The surface covered by the binder was a largely hydrophobic stretch of helices and loops, rich in aromatic side chains and edged with charged ones, on a putative gamma-glutamylcyclotransferase from Microbacteriaceae. The binder was a 70-residue minibinder with three helices.

Target sequence: MSRWAHDDQRPLFAYGSLQFPMVHNAVLGRRAEIVRAQVSDWVPVRLSNRPFPALVSRSGAVTEGILFLDLSVDERSAMDEFEGPFYDLVGVRTIEGVDAVTYAANTTAPLSHVDEDHTRLVKWSPETFIRGDLPDYESRLVSWLAS

Starting binder sequence: MEFSPEEQAILDAAIKLLRFIMRRGASEEQIRNVIMEALPMFAEASGDNEEEIREFRRRLLAVVEEERQQ

Predicted starting complex, target first:
Amino acid sequence: MSRWAHDDQRPLFAYGSLQFPMVHNAVLGRRAEIVRAQVSDWVPVRLSNRPFPALVSRSGAVTEGILFLDLSVDERSAMDEFEGPFYDLVGVRTIEGVDAVTYAANTTAPLSHVDEDHTRLVKWSPETFIRGDLPDYESRLVSWLAS
Amino acid sequence: MEFSPEEQAILDAAIKLLRFIMRRGASEEQIRNVIMEALPMFAEASGDNEEEIREFRRRLLAVVEEERQQ
């Protein structure tokens, strides 16, 4: 069941696991073109009993993430299936001035009071993997596994 | 074993991804690639804690086996 409006062509703003190239490349079946972006008045909150973030309205907050610019209809359907049932697709405007959509907490989401450190996930930046430094990536991978 | 919030987020993202691709017919190579890409992310979050890294791998492999039974 698609959450995307009929004819929707707006970019998707992602603030959680879809920021990882490992995740979005596998969901889309291709290397995605992304742009860094920020939304105001939204904050990621941890779901109870699940360590997934969900975006909720919060005056004064700023959340960093990425935009997926050119998703096909089939790719939008894959994103819907990947995200699952705790999110609705809502309109947002980025600080950079882009009209986008994002998966925000819906009424069934079991929200938690404990803030999720969403910033730490951004430190594993998709930008490093997008640059395609394959020999450098393999060296870092070996170092991580050995340490 | 209990993981930190960051460790748990990486684990749950990897599990969610594995289930998603396997239900869509992922090859063994695609499954292996997800696990191999998730390991360094988890390792850094764990501070290279070998016991936690082994448990992370074990849980991912358990999910793969569970999905094969589906």

All structures and effects below were computed, not measured, and each effect reflects how a structure prediction model rated the interface.

In the starting complex, binder helix 1 lay across the target's V23, F52 and F82 and formed salt bridges with target E81 and E83. Helix 2 covered the target's M22, L141 and L145. Each trial was made from, and compared with, the parent sequence, meaning the top-ranked design at that point.

In trial 1, I21A+E37Q was predicted to boost binding. On helix 1, binder I21 had only grazed target A26, and alanine made no lasting contact. On helix 2, residue 37 lay against target M22 as either glutamate or glutamine. Elsewhere, binder E6, A9 and A43 gained contacts with target T128, F129 and Y137, respectively. The local contacts did not explain the gain, and neither mutation could be credited alone. Both were carried forward.

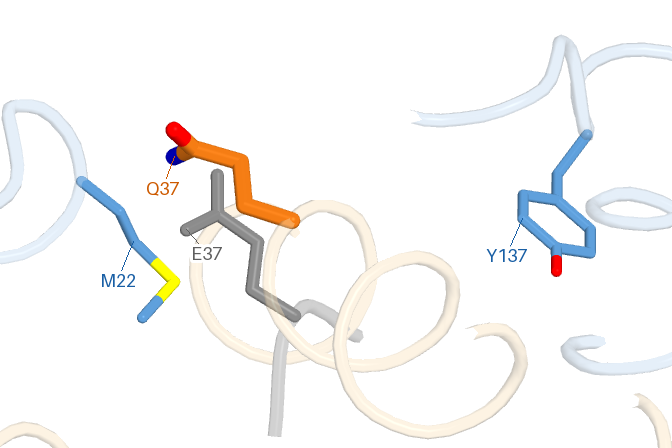
E37Q near target M22 and Y137, with the old side chain in gray, the new one in orange and target residues in blue. Here and below, any dashes link polar atoms that lie close in one sampled model; the text goes by what most predictions agree on, which may be fewer bonds.

Trial 2 introduced L17V, and predicted binding was much stronger. The helix 1 leucine had touched target M22, V23, A26 and F82, whereas valine kept only V23 and F82. Around it, binder A14 reached target M22, binder M36 reached target L141, and binder Q37 formed a hydrogen bond with target N25. The new contacts of binder E6 and A9 were lost, as was that of binder P40 with target L141. The shorter side chain may have let both helices settle more comfortably around the target's M22 and V23. L17V joined the parent sequence.

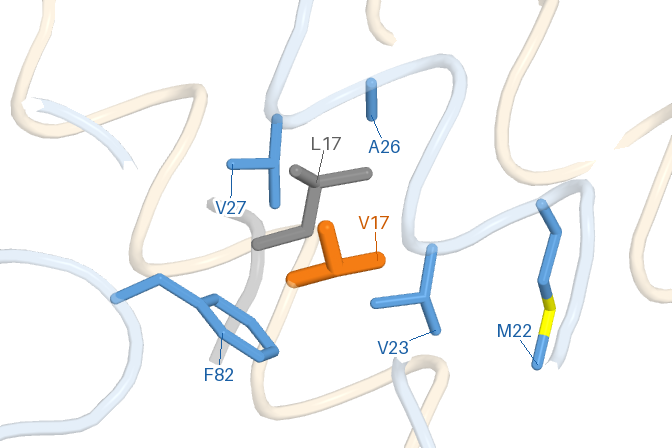
L17V among target M22, V23, A26, V27 and F82.

K16R, in trial 3, scored level with the parent sequence. The helix 1 lysine lay against target F52 and F82 and donated a hydrogen bond to the F82 backbone. Arginine did the same and added a backbone hydrogen bond and a salt bridge with target E83. Either long, positive side chain appeared to suit the site, and the extra polar contacts brought no evident benefit. Lysine was kept.

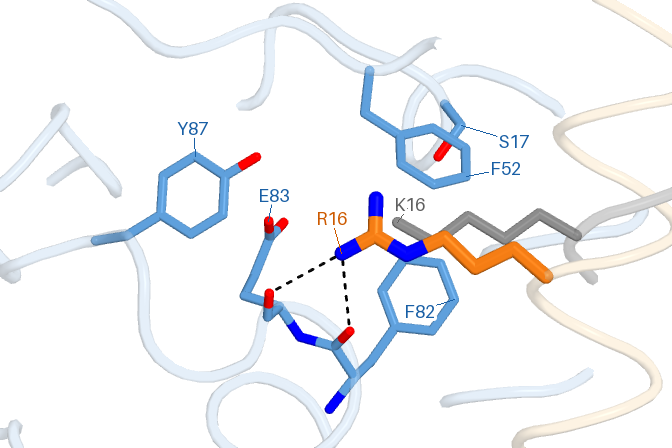
K16R beside target F52, F82 and E83.

Trial 4 tested R57K, which left predicted binding essentially unchanged. On helix 3, arginine had only brushed target W144 and S147. Lysine rested against target W144 and L145 and hydrogen-bonded to the backbone of both and of S147, while binder P40 lost contact with target F129. Bonds at the exposed end of the target chain compete with water, which may be why they added little. The mutation was not kept.

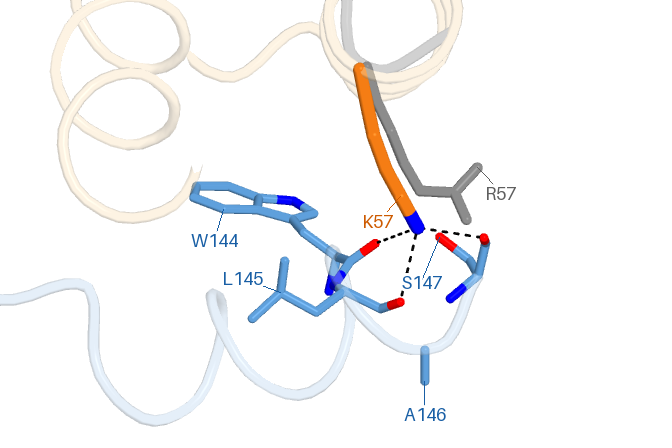
R57K near target W144, L145 and S147, with the old binder laid onto the new pose.

With A14I+L60A in trial 5, predicted binding was much weaker. Residue 14 on helix 1 touched target M22 before and after, and residue 60 on helix 3 had no persistent target contact in either form. Isoleucine may have been too bulky beside target M22, or the loss of leucine may have loosened the binder's own core. The contacts did not distinguish these possibilities, and the pair was discarded.

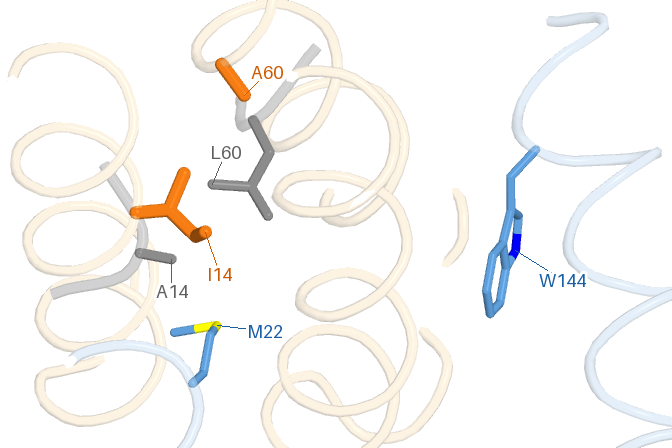
A14I+L60A, shown with target M22 and W144.

The trial 6 pair, K16D+R57Y, scored far below the parent sequence. The model could not place this variant reliably, so its contacts were unknown. Aspartate removed the long chain that had lain against target F52 and F82, could not donate the hydrogen bond to the F82 backbone, and would bring negative charge near target E83. That was a plausible cause, although the tyrosine replacing binder R57 near target W144 could also have contributed. Neither mutation was retained.

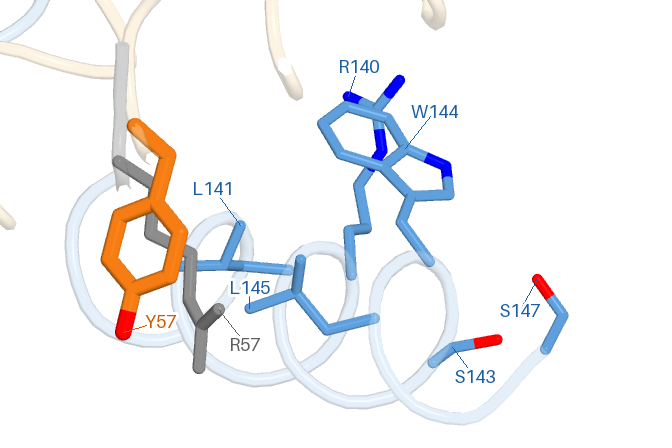
R57Y near target R140, L141, W144 and L145.

In trial 7, M41I+F56L scored above the parent sequence. On helix 2, methionine had contacted the target's F20, M22 and F129. Isoleucine kept target F20 and F129 and exchanged M22 for P21 and W124, and binder A14 also drew away from target M22. A branched, less flexible side chain may have fitted this aromatic cluster better. Residue 56 on helix 3 stayed clear of the target, but an effect through the binder's fold could not be excluded. Both mutations entered the parent sequence.

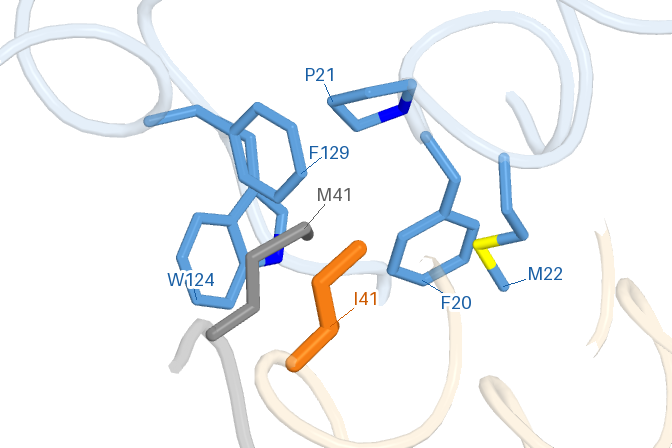
M41I among target F20, P21, M22, W124 and F129.

Trial 8 combined Q37E+E50D, with no appreciable effect on predicted binding. Glutamate at binder position 37 stayed against target M22 but lost the hydrogen bond to target N25. On helix 3, E50 had skimmed target S143 and W144, whereas aspartate formed a salt bridge with target R140 and a hydrogen bond with W144. Binder A43 and D48 also gained contacts with target Y137, and D48 with target R140. The gains and the loss may have cancelled, or each may have mattered little. The parent sequence stood.

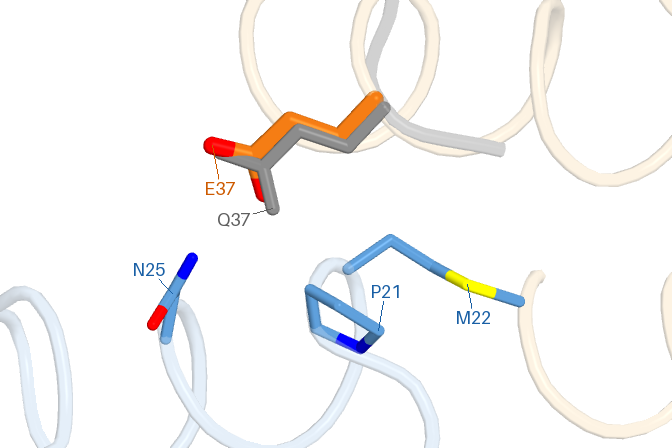
Q37E beside target P21, M22 and N25.

A9V+R54W, in trial 9, scored about the same as the parent sequence. On helix 1, A9 had been in marginal contact with the target's F20 and L121, and valine sat against the target's F20 and V122. On helix 3, tryptophan reached target S143 and W144 from a position where arginine had made no regular contact. Extra hydrophobic contact at these margins seemed to offer little, and the pair was not adopted.

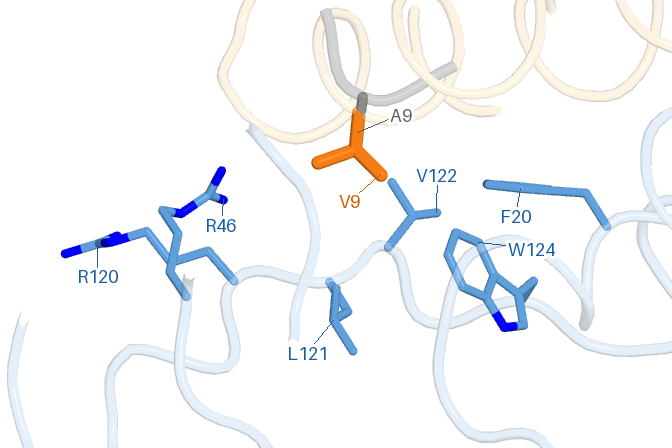
A9V near target F20, L121 and V122.

In trial 10, E6Q+E50M was predicted to diminish binding sharply, and no dependable binding pose emerged. Both binder glutamates had been peripheral, E6 just reaching target R120 and E50 just reaching target S143 and W144. These light contacts did not account for the loss. One possibility was a longer-range attraction to target R120 and R140, which the tolerated E50D would have preserved and these neutral residues would not. Both glutamates were kept.

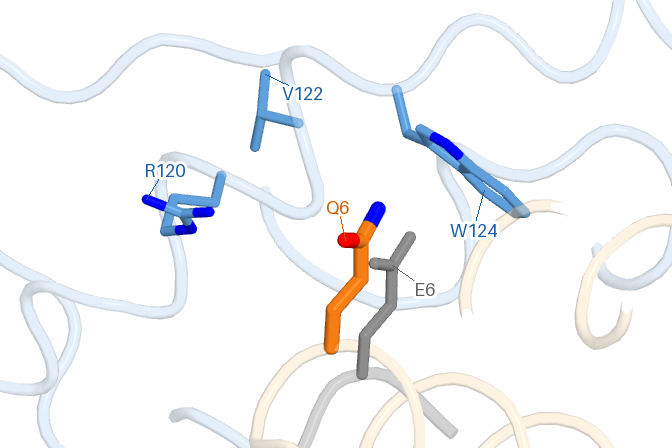
E6Q near target R120, V122 and W124.

Trial 11 made the single mutation A14M, and predicted binding was far weaker. Alanine had sat at the limit of contact with target M22, and the methionine variant could not be positioned with confidence. Together with the result for A14I+L60A, this suggested that there was little room for a larger side chain at this point on helix 1. Alanine stayed.

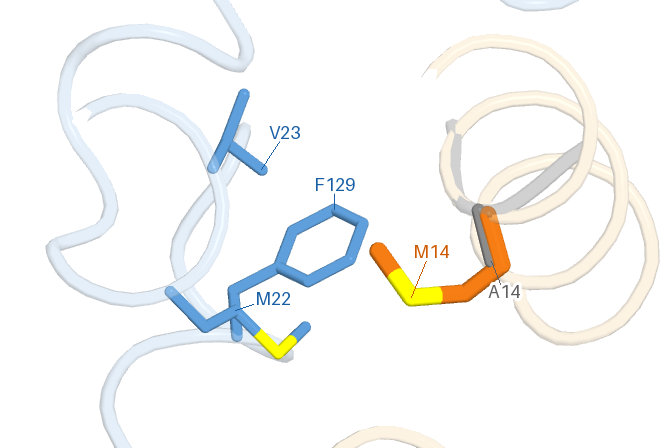
A14M near target M22, V23 and F129.

For M36E+Q37E in trial 12, predicted binding was comparable to that of the parent sequence. On helix 2, M36 had covered target L141 and L145, and glutamate retained only L145. Residue 37 again kept its contact with target M22 and gave up the bond to target N25. Neither that bond nor a hydrophobic residue at binder position 36 therefore appeared essential. The pair was not carried forward.

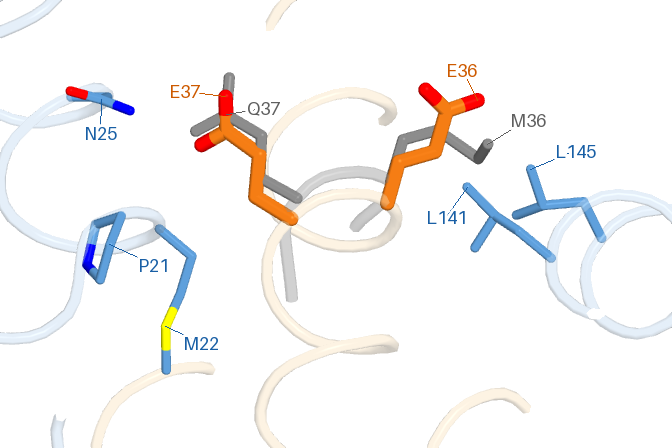
M36E+Q37E with target M22, N25, L141 and L145.

Trial 13 paired A9N+Q37M and scored well below the parent sequence, with the binder's placement left uncertain. Asparagine put a polar group that favors helices less than alanine does near the target's F20 and L121. Methionine removed the polar tip of binder Q37, which had lain beside target M22 and bonded to target N25. This trial could not separate the two effects, and the variant was dropped.

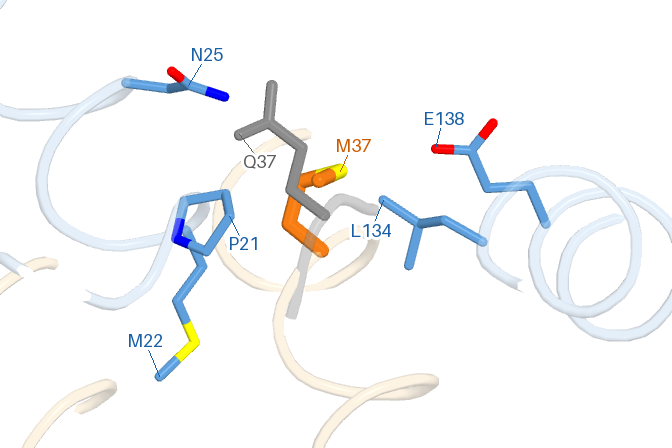
Q37M near target P21, M22 and N25.

Q37M alone, in trial 14, was predicted to diminish binding greatly and likewise gave no trustworthy pose. It was thus sufficient for a loss like that in trial 13, leaving the effect of A9N unknown. The missing bond to target N25 was an unlikely sole cause, because glutamate had been tolerated without it. More probably, this partly exposed site beside target M22 favored a polar end group, whether neutral or charged. Glutamine was retained.

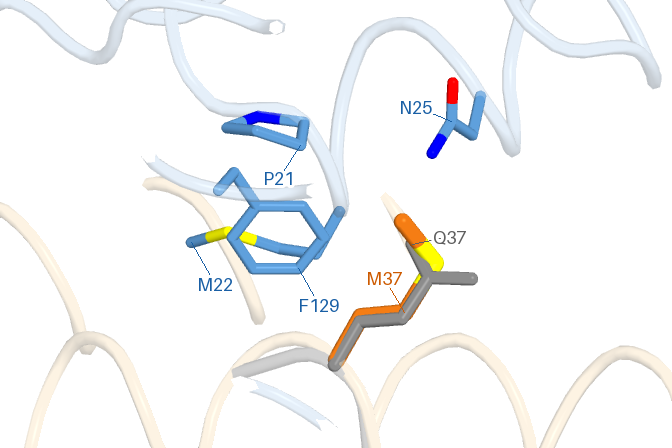
Q37M near target M22 and N25, with the variant laid onto the parent's pose.

In trial 15, A13L+F20M gave much weaker predicted binding. On helix 1, A13 had touched only the target's F20, whereas leucine also reached target S17, M22, V23 and F82. Methionine at binder position 20 kept the phenylalanine's contacts with target V27, A78, E81 and F82. The pose shifted, however, separating binder I10 from target F20 and binder D12 from target P51 and F52. The leucine may have wedged the helix out of place, although loss of the aromatic ring could also have mattered. The pair was discarded.

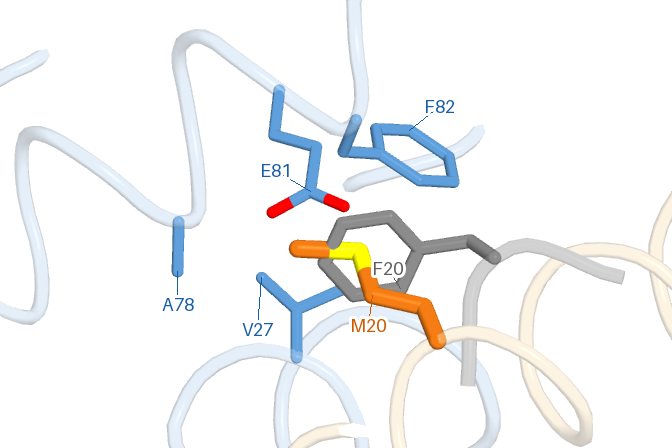
F20M among target V27, A78, E81 and F82.

V17L+P40R, in trial 16, scored far below the parent sequence, and the model found no convincing arrangement for the complex. The first mutation reversed the favorable change of trial 2 beside target V23 and F82. The second replaced a compact helix 2 proline, which had rested on target Y137 and L141, with a long, charged side chain. The reversal probably cost something, but the share due to arginine was unresolved. Neither was kept.

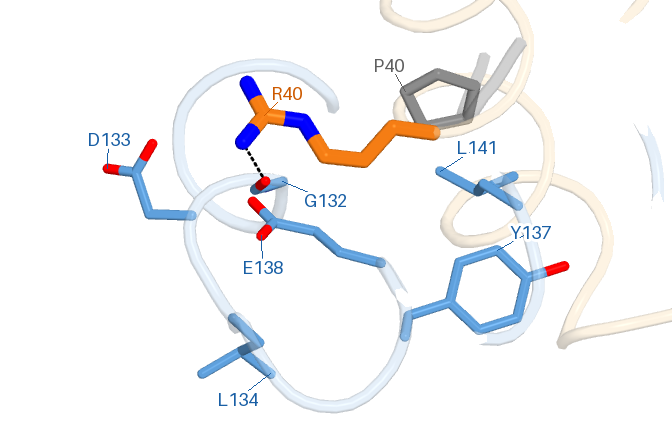
P40R near target L134, Y137, E138 and L141.

Trial 17 introduced R24Y+E44V, which was predicted to diminish binding substantially and left the pose undetermined. On helix 1, R24 had lain along target E81 and formed a salt bridge that tyrosine could not make. On helix 2, E44 had made only glancing contact with target Y137. Loss of the salt bridge was the more evident explanation, although valine is also a poor helix former and neither mutation was tested alone. The parent sequence was unchanged.

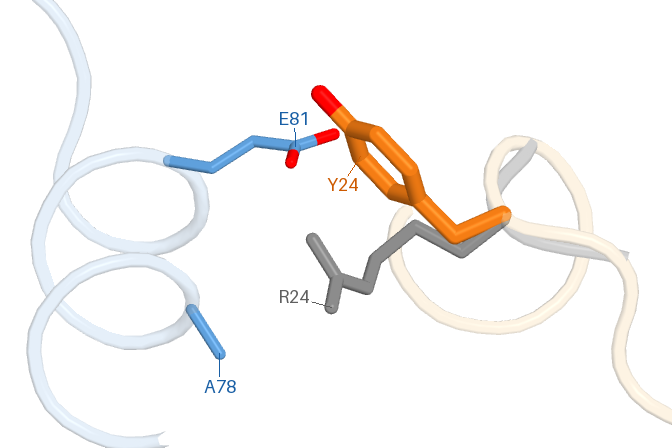
R24Y beside target A78 and E81, with the variant laid onto the parent's pose.

With A13L alone in trial 18, predicted binding was much weaker. Leucine left the target's F20 and contacted target S17, M22, V23, F52 and F129. Binder A9 gained target P51, binder V34 met target M22, and binder Q37 hydrogen-bonded to the M22 backbone. As in trial 15, however, binder I10 lost target F20, and binder D12 lost target P51 and F52. The larger side chain appeared to disturb the seating of helix 1 despite its added contacts. It was not kept, and since it sufficed for a large loss, the effect of F20M remained unknown.

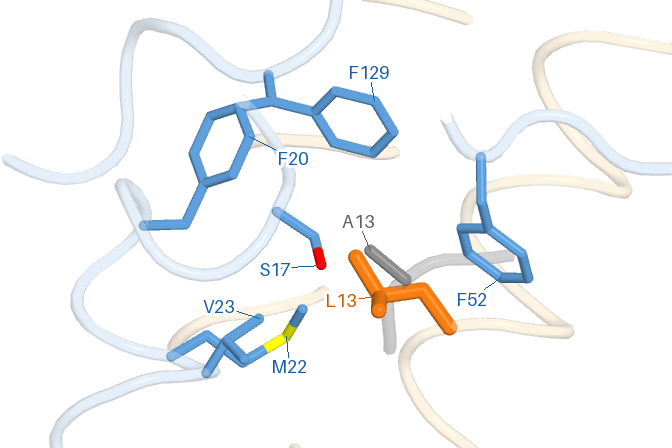
A13L among target S17, F20, M22, V23, F52 and F129.

The best design overall was that of trial 7, which carried L17V+I21A+E37Q+M41I+F56L relative to the start. Its interface was modelled with confidence, and its predicted binding was far stronger than that of the starting binder.

Final binder sequence: MEFSPEEQAILDAAIKVLRFAMRRGASEEQIRNVIMQALPIFAEASGDNEEEIRELRRRLLAVVEEERQQ

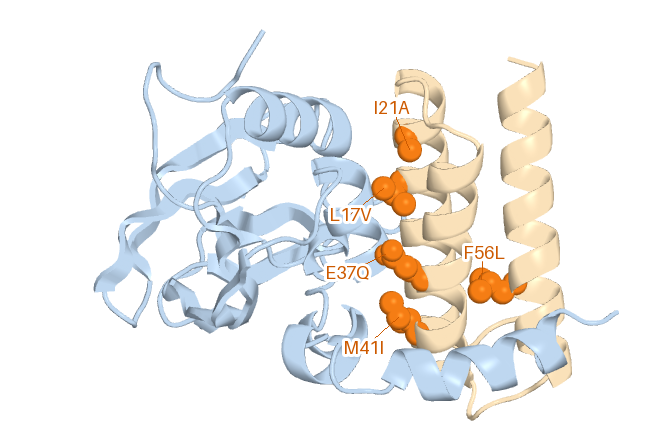
The final complex, with the target in pale blue, the binder in pale orange and side chains that differ from the start as orange spheres.

Overall, the predictions favored a close-fitting helix 1 with small side chains at its center: alanine at binder positions 13 and 14, near the target's F20 and M22, and valine at 17, against target V23 and F82. Around these, the favored design had a long, positive residue at binder position 16 reaching the target F82 backbone, and binder D12 against target P51 and F52. Binder F20 lay against target V27, A78 and F82, and binder R24 paired with target E81, although the need for these binder residues was not isolated.

On helix 2, the predictions favored glutamine or glutamate at binder position 37, beside target M22 and N25. They also favored isoleucine at 41, introduced together with F56L, in the cluster formed by target F20, P21, W124 and F129. Binder L39 and P40 covered the patch of target Y137, L141 and L145, while added contacts near target R140 and W144 brought no clear gain. The clearest changes to avoid were extra bulk at binder positions 13, 14 and 17 and methionine at 37. Paired mutations also argued, less directly, against an acid at 16, arginine at 40, loss of the arginine at 24, and neutralizing both 6 and 50.